# Reshaping a minibinder against a HicB family antitoxin

The starting design is a 64-residue helical minibinder that sits mainly against β-strands of a type II toxin-antitoxin HicB family antitoxin from Pseudomonadota.

Target: MNTMNYHGYTARLAYDERGHIFIGRVLGLRAPITFYAQTVEGLRVQFHAAIDSYLSACLDRGIRPEEPISGRVQLRLAPEMHGAVRVAAQTARKTVNQWVCEVLGQALRG

Starting design: SPTPFLQFLLRVVASSKTEEEARKKVLGSVEFAKKGADSEEEAAQNQRDYEAALKVLEARFGNQ

Structure prediction before any mutation:
């Protein structure tokens, strides 16, 4: 597991066996939000607490919280690449969006 | 108030049964956290948190 989600926010997770430490870092915010635990369940507790504290602090200060990552990305492709992607998606009987998301998922797992 | 990393280190110190265990975990934690830091400022804060946690560790296990 490489991510956790809460209230639309996503955190990337890292683990080091030698240090017995999980680190989570919330994605897409200008201000860094980092949290730490010795177990996955502890990390989830700290993630929820960090987001709740962030939202509470925003409310107390009259500041609009930064929105979670939307999942929407605009790409500009060279014409040759665009055509190749379209053909590959058609061959796989998928939309371009589906095909690209699967490729991205494979690359992020590797 | 303590940083999230210092709070974490203090939980490690409190949950450890021996000084050797606590030292190994706290040291490993700070080395990994500094390696993953997004800035020199964050890494420096992690180092200061480590030094603060060591004082608490020493008070708990060895200097009574």
């Amino acid at each position: 597991m490489n991510t956790m989600n809460y209230h639309g926010y996503t955190a990337r997770l890292a683990y080091d066996e030698r240090g017995h430490i999980f680190i989570g870092r919330v994605l897409g915010l200008r201000a860094p939000i980092t949290f730490y635990a010795q177990t996955v369940e502890g990390l989830r507790v700290q993630f929820h607490a960090a987001i709740d504290s962030y939202l509470s602090a925003c409310l107390d200060r009259g500041i609009r919280p930064e929105e979670p990552i939307s999942g929407r990305v605009q790409l500009r492709l060279a014409p040759e690449m665009h055509g190749a992607v379209r053909v590959a998606a058609q061959t796989a009987r998928k939309t371009v969006n589906q095909w690209v998301c699967e490729v991205l998922g494979q690359a992020l797992r590797g | 108030s303590p940083t999230p990393f210092l709070q974490f280190l203090l939980r490690v110190v409190a949950s450890s049964k021996t000084e050797e265990e606590a030292r190994k975990k706290v040291l490993g934690s700070v080395e990994f956290a500094k390696k993953g830091a997004d800035s020199e400022e964050e890494a420096a804060q992690n180092q200061r948190d480590y030094e603060a946690a060591l004082k608490v560790l020493e008070a708990r296990f060895g200097n009574q």

The binder's helix 1 lies over the target's Ile21 and Tyr36 to Gln38, and helix 2 covers the patch from Ala14 to Ile23. Binder Asp38 and Glu42 form salt bridges with target Arg25.

All structures and binding outcomes here are predictions, with no experimental measurements behind them. Each trial modifies the best design so far, called the template.

## 1. F5I

Binder Phe5, in helix 1, rests against target Tyr36. Isoleucine here is predicted to bind worse, and no reliable binding mode emerges. A branched aliphatic group may be a poor substitute for ring-to-ring packing.

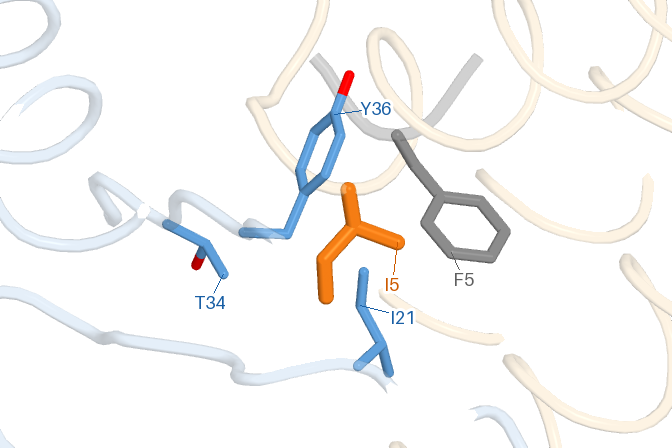
F5I near target Ile21, Thr34 and Tyr36, with the old side chain gray, the new one orange and target residues blue. Here and below, any dashes link polar atoms that lie close in one sampled model; the text counts only contacts that most of the models share.

## 2. F32W

In helix 2, binder Phe32 covers target Ala14, Tyr15, Asp16, Ile21 and Ile23. The tryptophan variant ranks lower. Its placement is uncertain, but the indole may be too large for this patch.

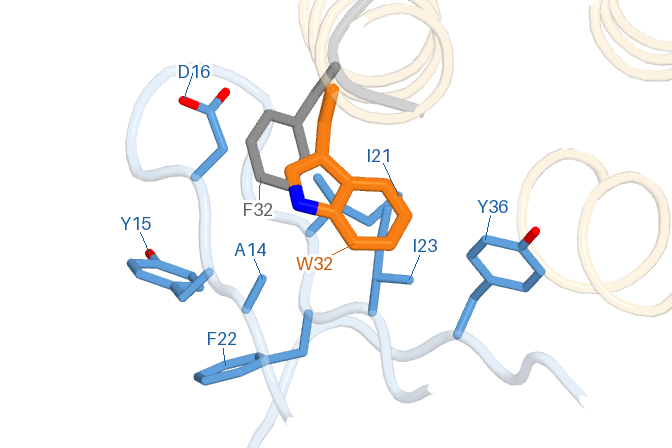
F32W laid onto the template's pose, near target Ala14, Tyr15, Asp16, Ile21 and Ile23.

## 3. P4M

Binder Pro4 meets target Tyr36 near the start of helix 1. Methionine is predicted to be damaging and leaves the docking unresolved. Proline's rigid ring may organize this end of the helix better than a flexible chain.

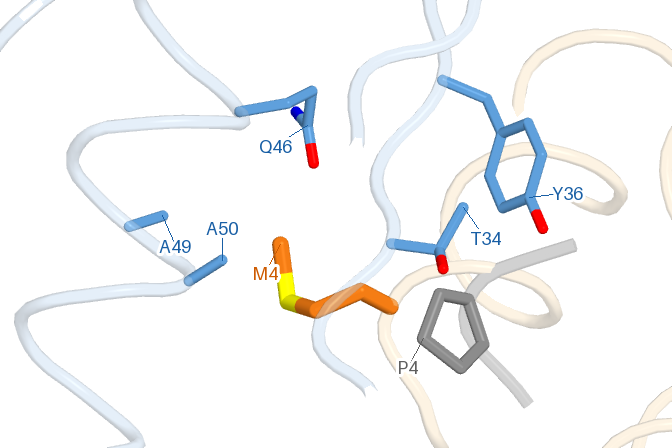
P4M near target Thr34, Tyr36 and Gln46.

## 4. R11K

Binder Arg11, in helix 1, hydrogen-bonds to the backbone of target Tyr36. The lysine variant is expected to be a weaker binder, with no dependable pose. Charge is conserved, so arginine's reach and hydrogen-bond geometry probably matter.

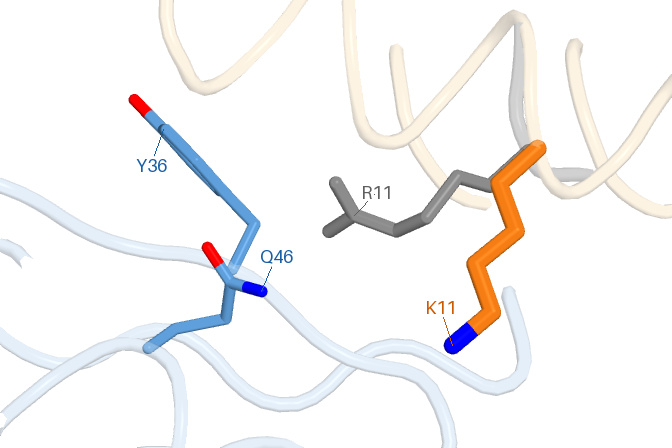
R11K laid onto the template's pose, near target Tyr36 and Gln46.

## 5. S29K

Binder Ser29, in helix 2, only grazes target Gly19 and Ile21. With lysine, the design is predicted to bind more weakly. The complex is poorly defined; perhaps this spot has little room for a larger side chain.

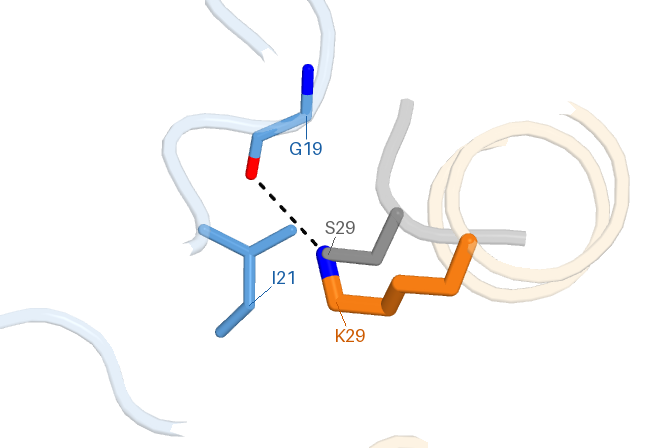
S29K beside target Gly19 and Ile21.

## 6. P4S

Serine now replaces binder Pro4, the neighbor of target Tyr36. This variant ranks lower and cannot be placed reliably. Since a small polar residue and a long nonpolar one both lose ground, proline's shape or rigidity seems important.

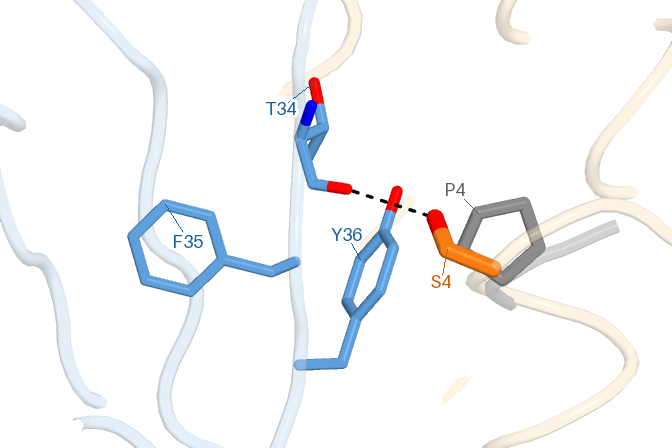
P4S near target Thr34, Phe35 and Tyr36.

## 7. F32A

Alanine removes the ring that binder Phe32 spreads across target Ala14 to Asp16, Ile21 and Ile23. The replacement is predicted to be advantageous and enters the template. Ala32 retains contact only with target Asp16, so the contacts do not explain the gain.

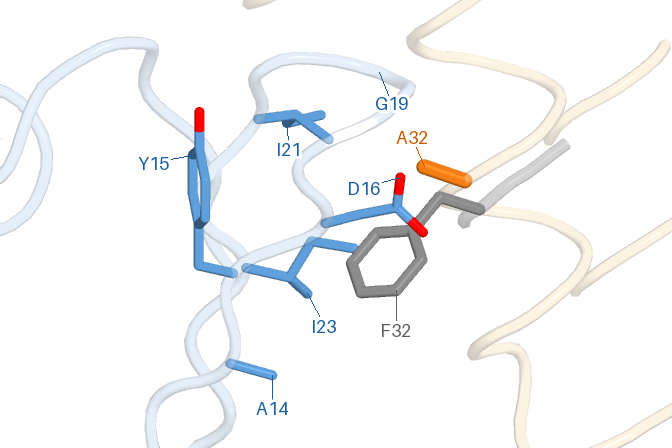
F32A facing target Ala14, Tyr15, Asp16, Ile21 and Ile23.

## 8. R11Y/D38Y

Binder Arg11 bonds to the backbone of target Tyr36, while Asp38, in a binder loop, lies against target Arg25 in a salt bridge. With tyrosine at both positions, the design is predicted to bind far worse and has no trustworthy pose. Losing either polar interaction could be responsible.

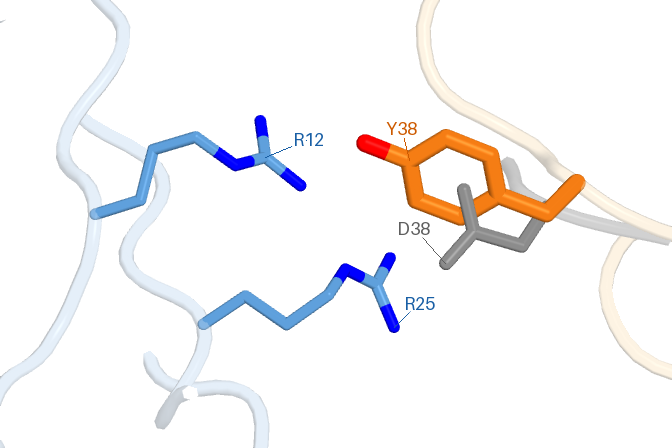
D38Y laid onto the template's pose, near target Arg12 and Arg25.

## 9. L57A

Binder Leu57, in helix 3, has no lasting contact with the target. Alanine is predicted to be tolerated, ranking about level, and is not kept. It too stays off the interface, which probably explains the indifference, although binder Pro4 loses its contact with target Tyr36.

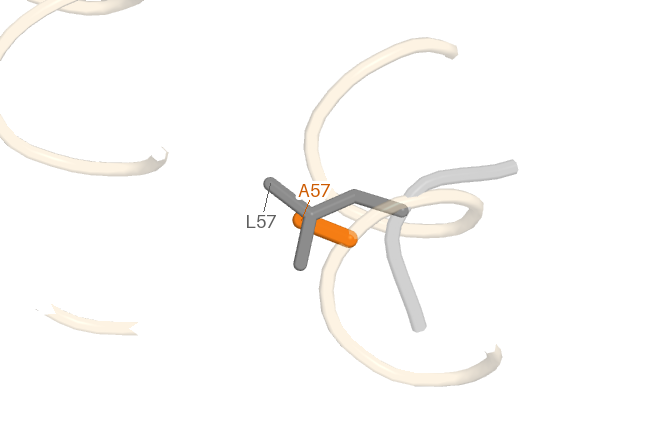
L57A, with no target residue close enough to draw.

## 10. G28Y

Binder Gly28, in helix 2, just brushes target Gly19. The tyrosine variant is predicted to bind more tightly and becomes the template. Its ring lies against target Arg18, whose long chain and flat charged tip suit an aromatic partner. Replacing glycine may also steady the helix.

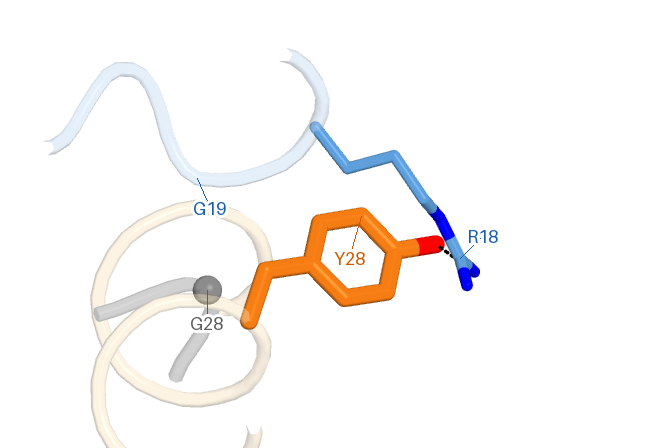
G28Y beside target Arg18 and Gly19.

## 11. S29V/N46I

Binder Ser29 skims target Gly19 and Ile21, and Asn46, in helix 3, skims target Tyr36. Valine and isoleucine together are predicted to be severely damaging, leaving the binding mode unclear. Crowding at position 29 would fit the S29K result, but either replacement could be at fault.

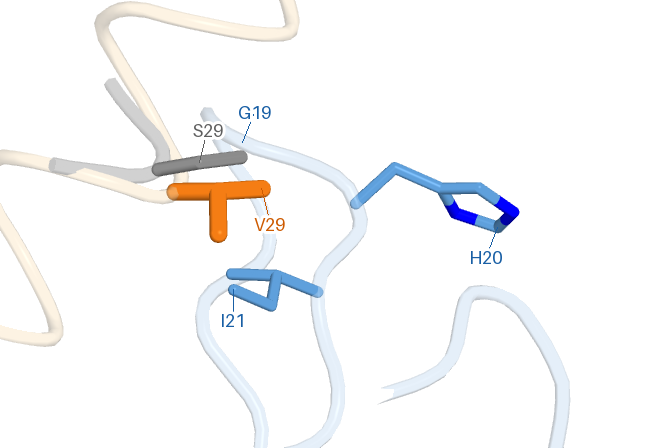
S29V laid onto the template's pose, near target Gly19, His20 and Ile21.

## 12. A32F

Binder Ala32 touches target Asp16, and this replacement restores phenylalanine, now with Tyr28 present. The design is expected to be a stronger binder and takes over as the template. Phe32 again covers target Ala14, Tyr15, Asp16, Ile21 and Ile23, and binder Ser29 settles against Ile21.

The preference in trial 7 has reversed. One turn away, Tyr28 may position helix 2 so that burying the ring pays off.

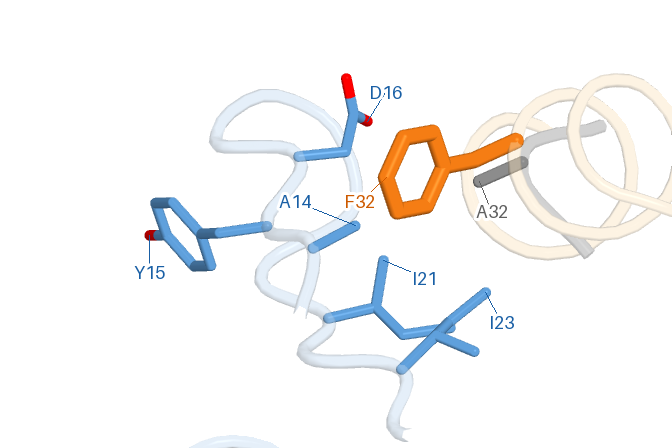
A32F over target Ala14, Tyr15, Asp16, Ile21 and Ile23.

## 13. K25L

Binder Lys25, in helix 2, makes glancing contact with target Gly19, His20 and Gln38. Leucine ranks far lower on this template. No convincing pose is found, so contacts offer no explanation.

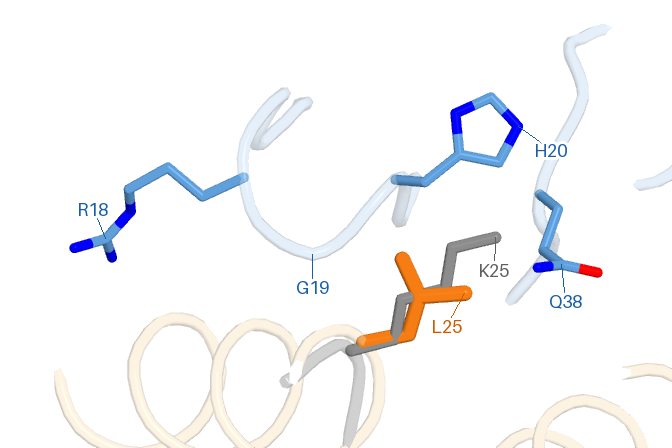
K25L laid onto the template's pose, near target Arg18, Gly19, His20 and Gln38.

## 14. A33M

Binder Ala33, also in helix 2, lightly touches target Ile23. The methionine variant is expected to be a much weaker binder, and its docking is uncertain. Although the neighbor is hydrophobic, the longer chain may wedge the surfaces apart.

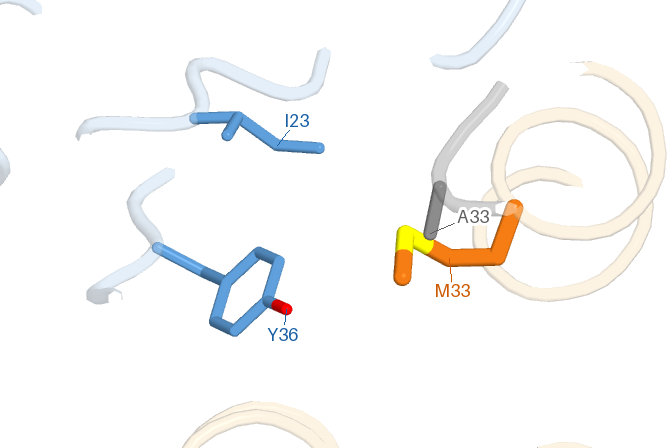
A33M near target Ile23 and Tyr36.

## 15. F8Y

Binder Phe8, in helix 1, nestles among target Ile21, Tyr36, Ala37 and Gln38. Tyrosine is predicted to bind much more weakly, without a well-defined complex. The added hydroxyl may clash or be buried without a hydrogen-bond partner.

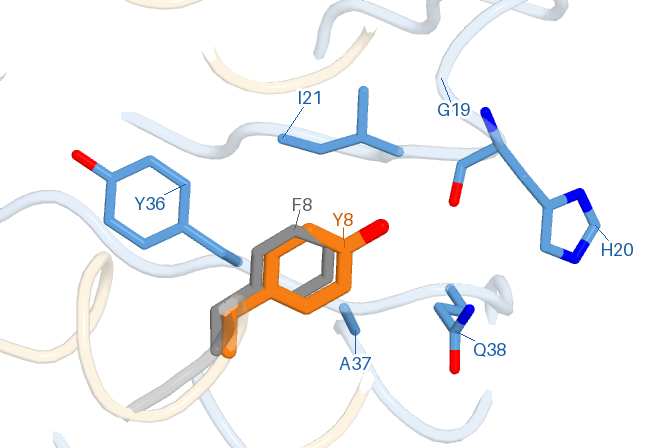
F8Y laid onto the template's pose, near target Ile21, Tyr36, Ala37 and Gln38.

## 16. K25L/G36V

Binder Lys25 sits at the fringe of target Gly19, His20 and Gln38, while the backbone of binder Gly36, in helix 2, hydrogen-bonds to target Arg25. The double replacement is predicted to bind better, and both changes are kept. Leu25 fits against target Gly19 and His20, Val36 preserves the backbone bond, and binder Ser29 loses its packing with target Ile21.

Leu25 alone ranked far lower, so Val36 changes the outcome, perhaps by restricting the backbone of helix 2. Valine was never tried alone, so whether leucine adds anything remains open.

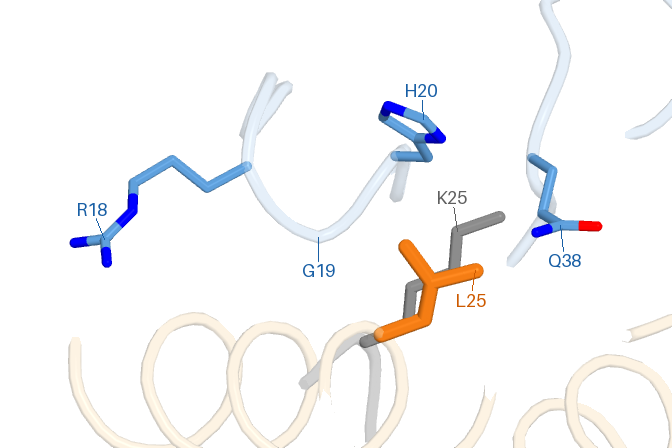
K25L beside target Arg18, Gly19, His20 and Gln38.

## The resulting design

The best design is that of trial 16, carrying K25L/G28Y/G36V. It ranks far higher than the start, and its interface is modelled with confidence.

Final design: SPTPFLQFLLRVVASSKTEEEARKLVLYSVEFAKKVADSEEEAAQNQRDYEAALKVLEARFGNQ

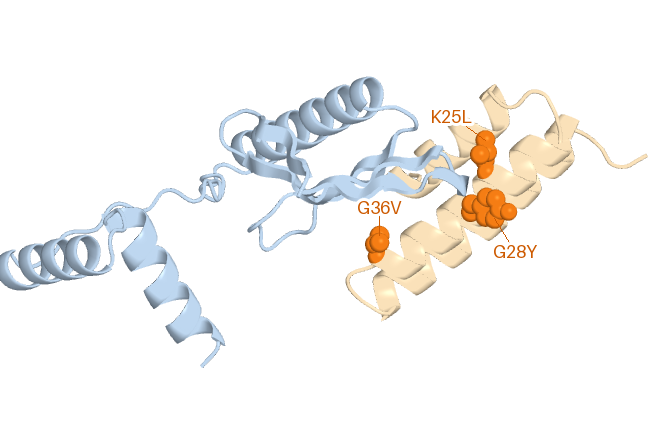
The final complex, with the target pale blue, the binder pale orange and side chains that differ from the start as orange spheres.

## What this target wants

On binder helix 1, the predictions favor rigid Pro4 and aromatic Phe5 against target Tyr36, Arg11 for that residue's backbone, and Phe8, with no hydroxyl, between target Ile21 and Gln38. Binder Val12 also contacts Gln38 but was never varied.

On helix 2, they favor aromatic Tyr28 against target Arg18 and Gly19. With it in place, Phe32 is preferred over target Ala14 to Asp16 and Ile23. Small residues appear to suit positions 29 and 33, and in the final model Ser29 hydrogen-bonds to the backbone of target Gly19. Nonpolar Leu25 is supported only alongside Val36.

Acidic binder Asp38 and Glu42 complement target Arg25 and look worth keeping, though neither was tested alone. The predictions argue against tryptophan at 32, bulk at 29 or 33, and even conservative swaps at 8 and 11. They also warn against judging a helix 2 replacement apart from the rest of that helix.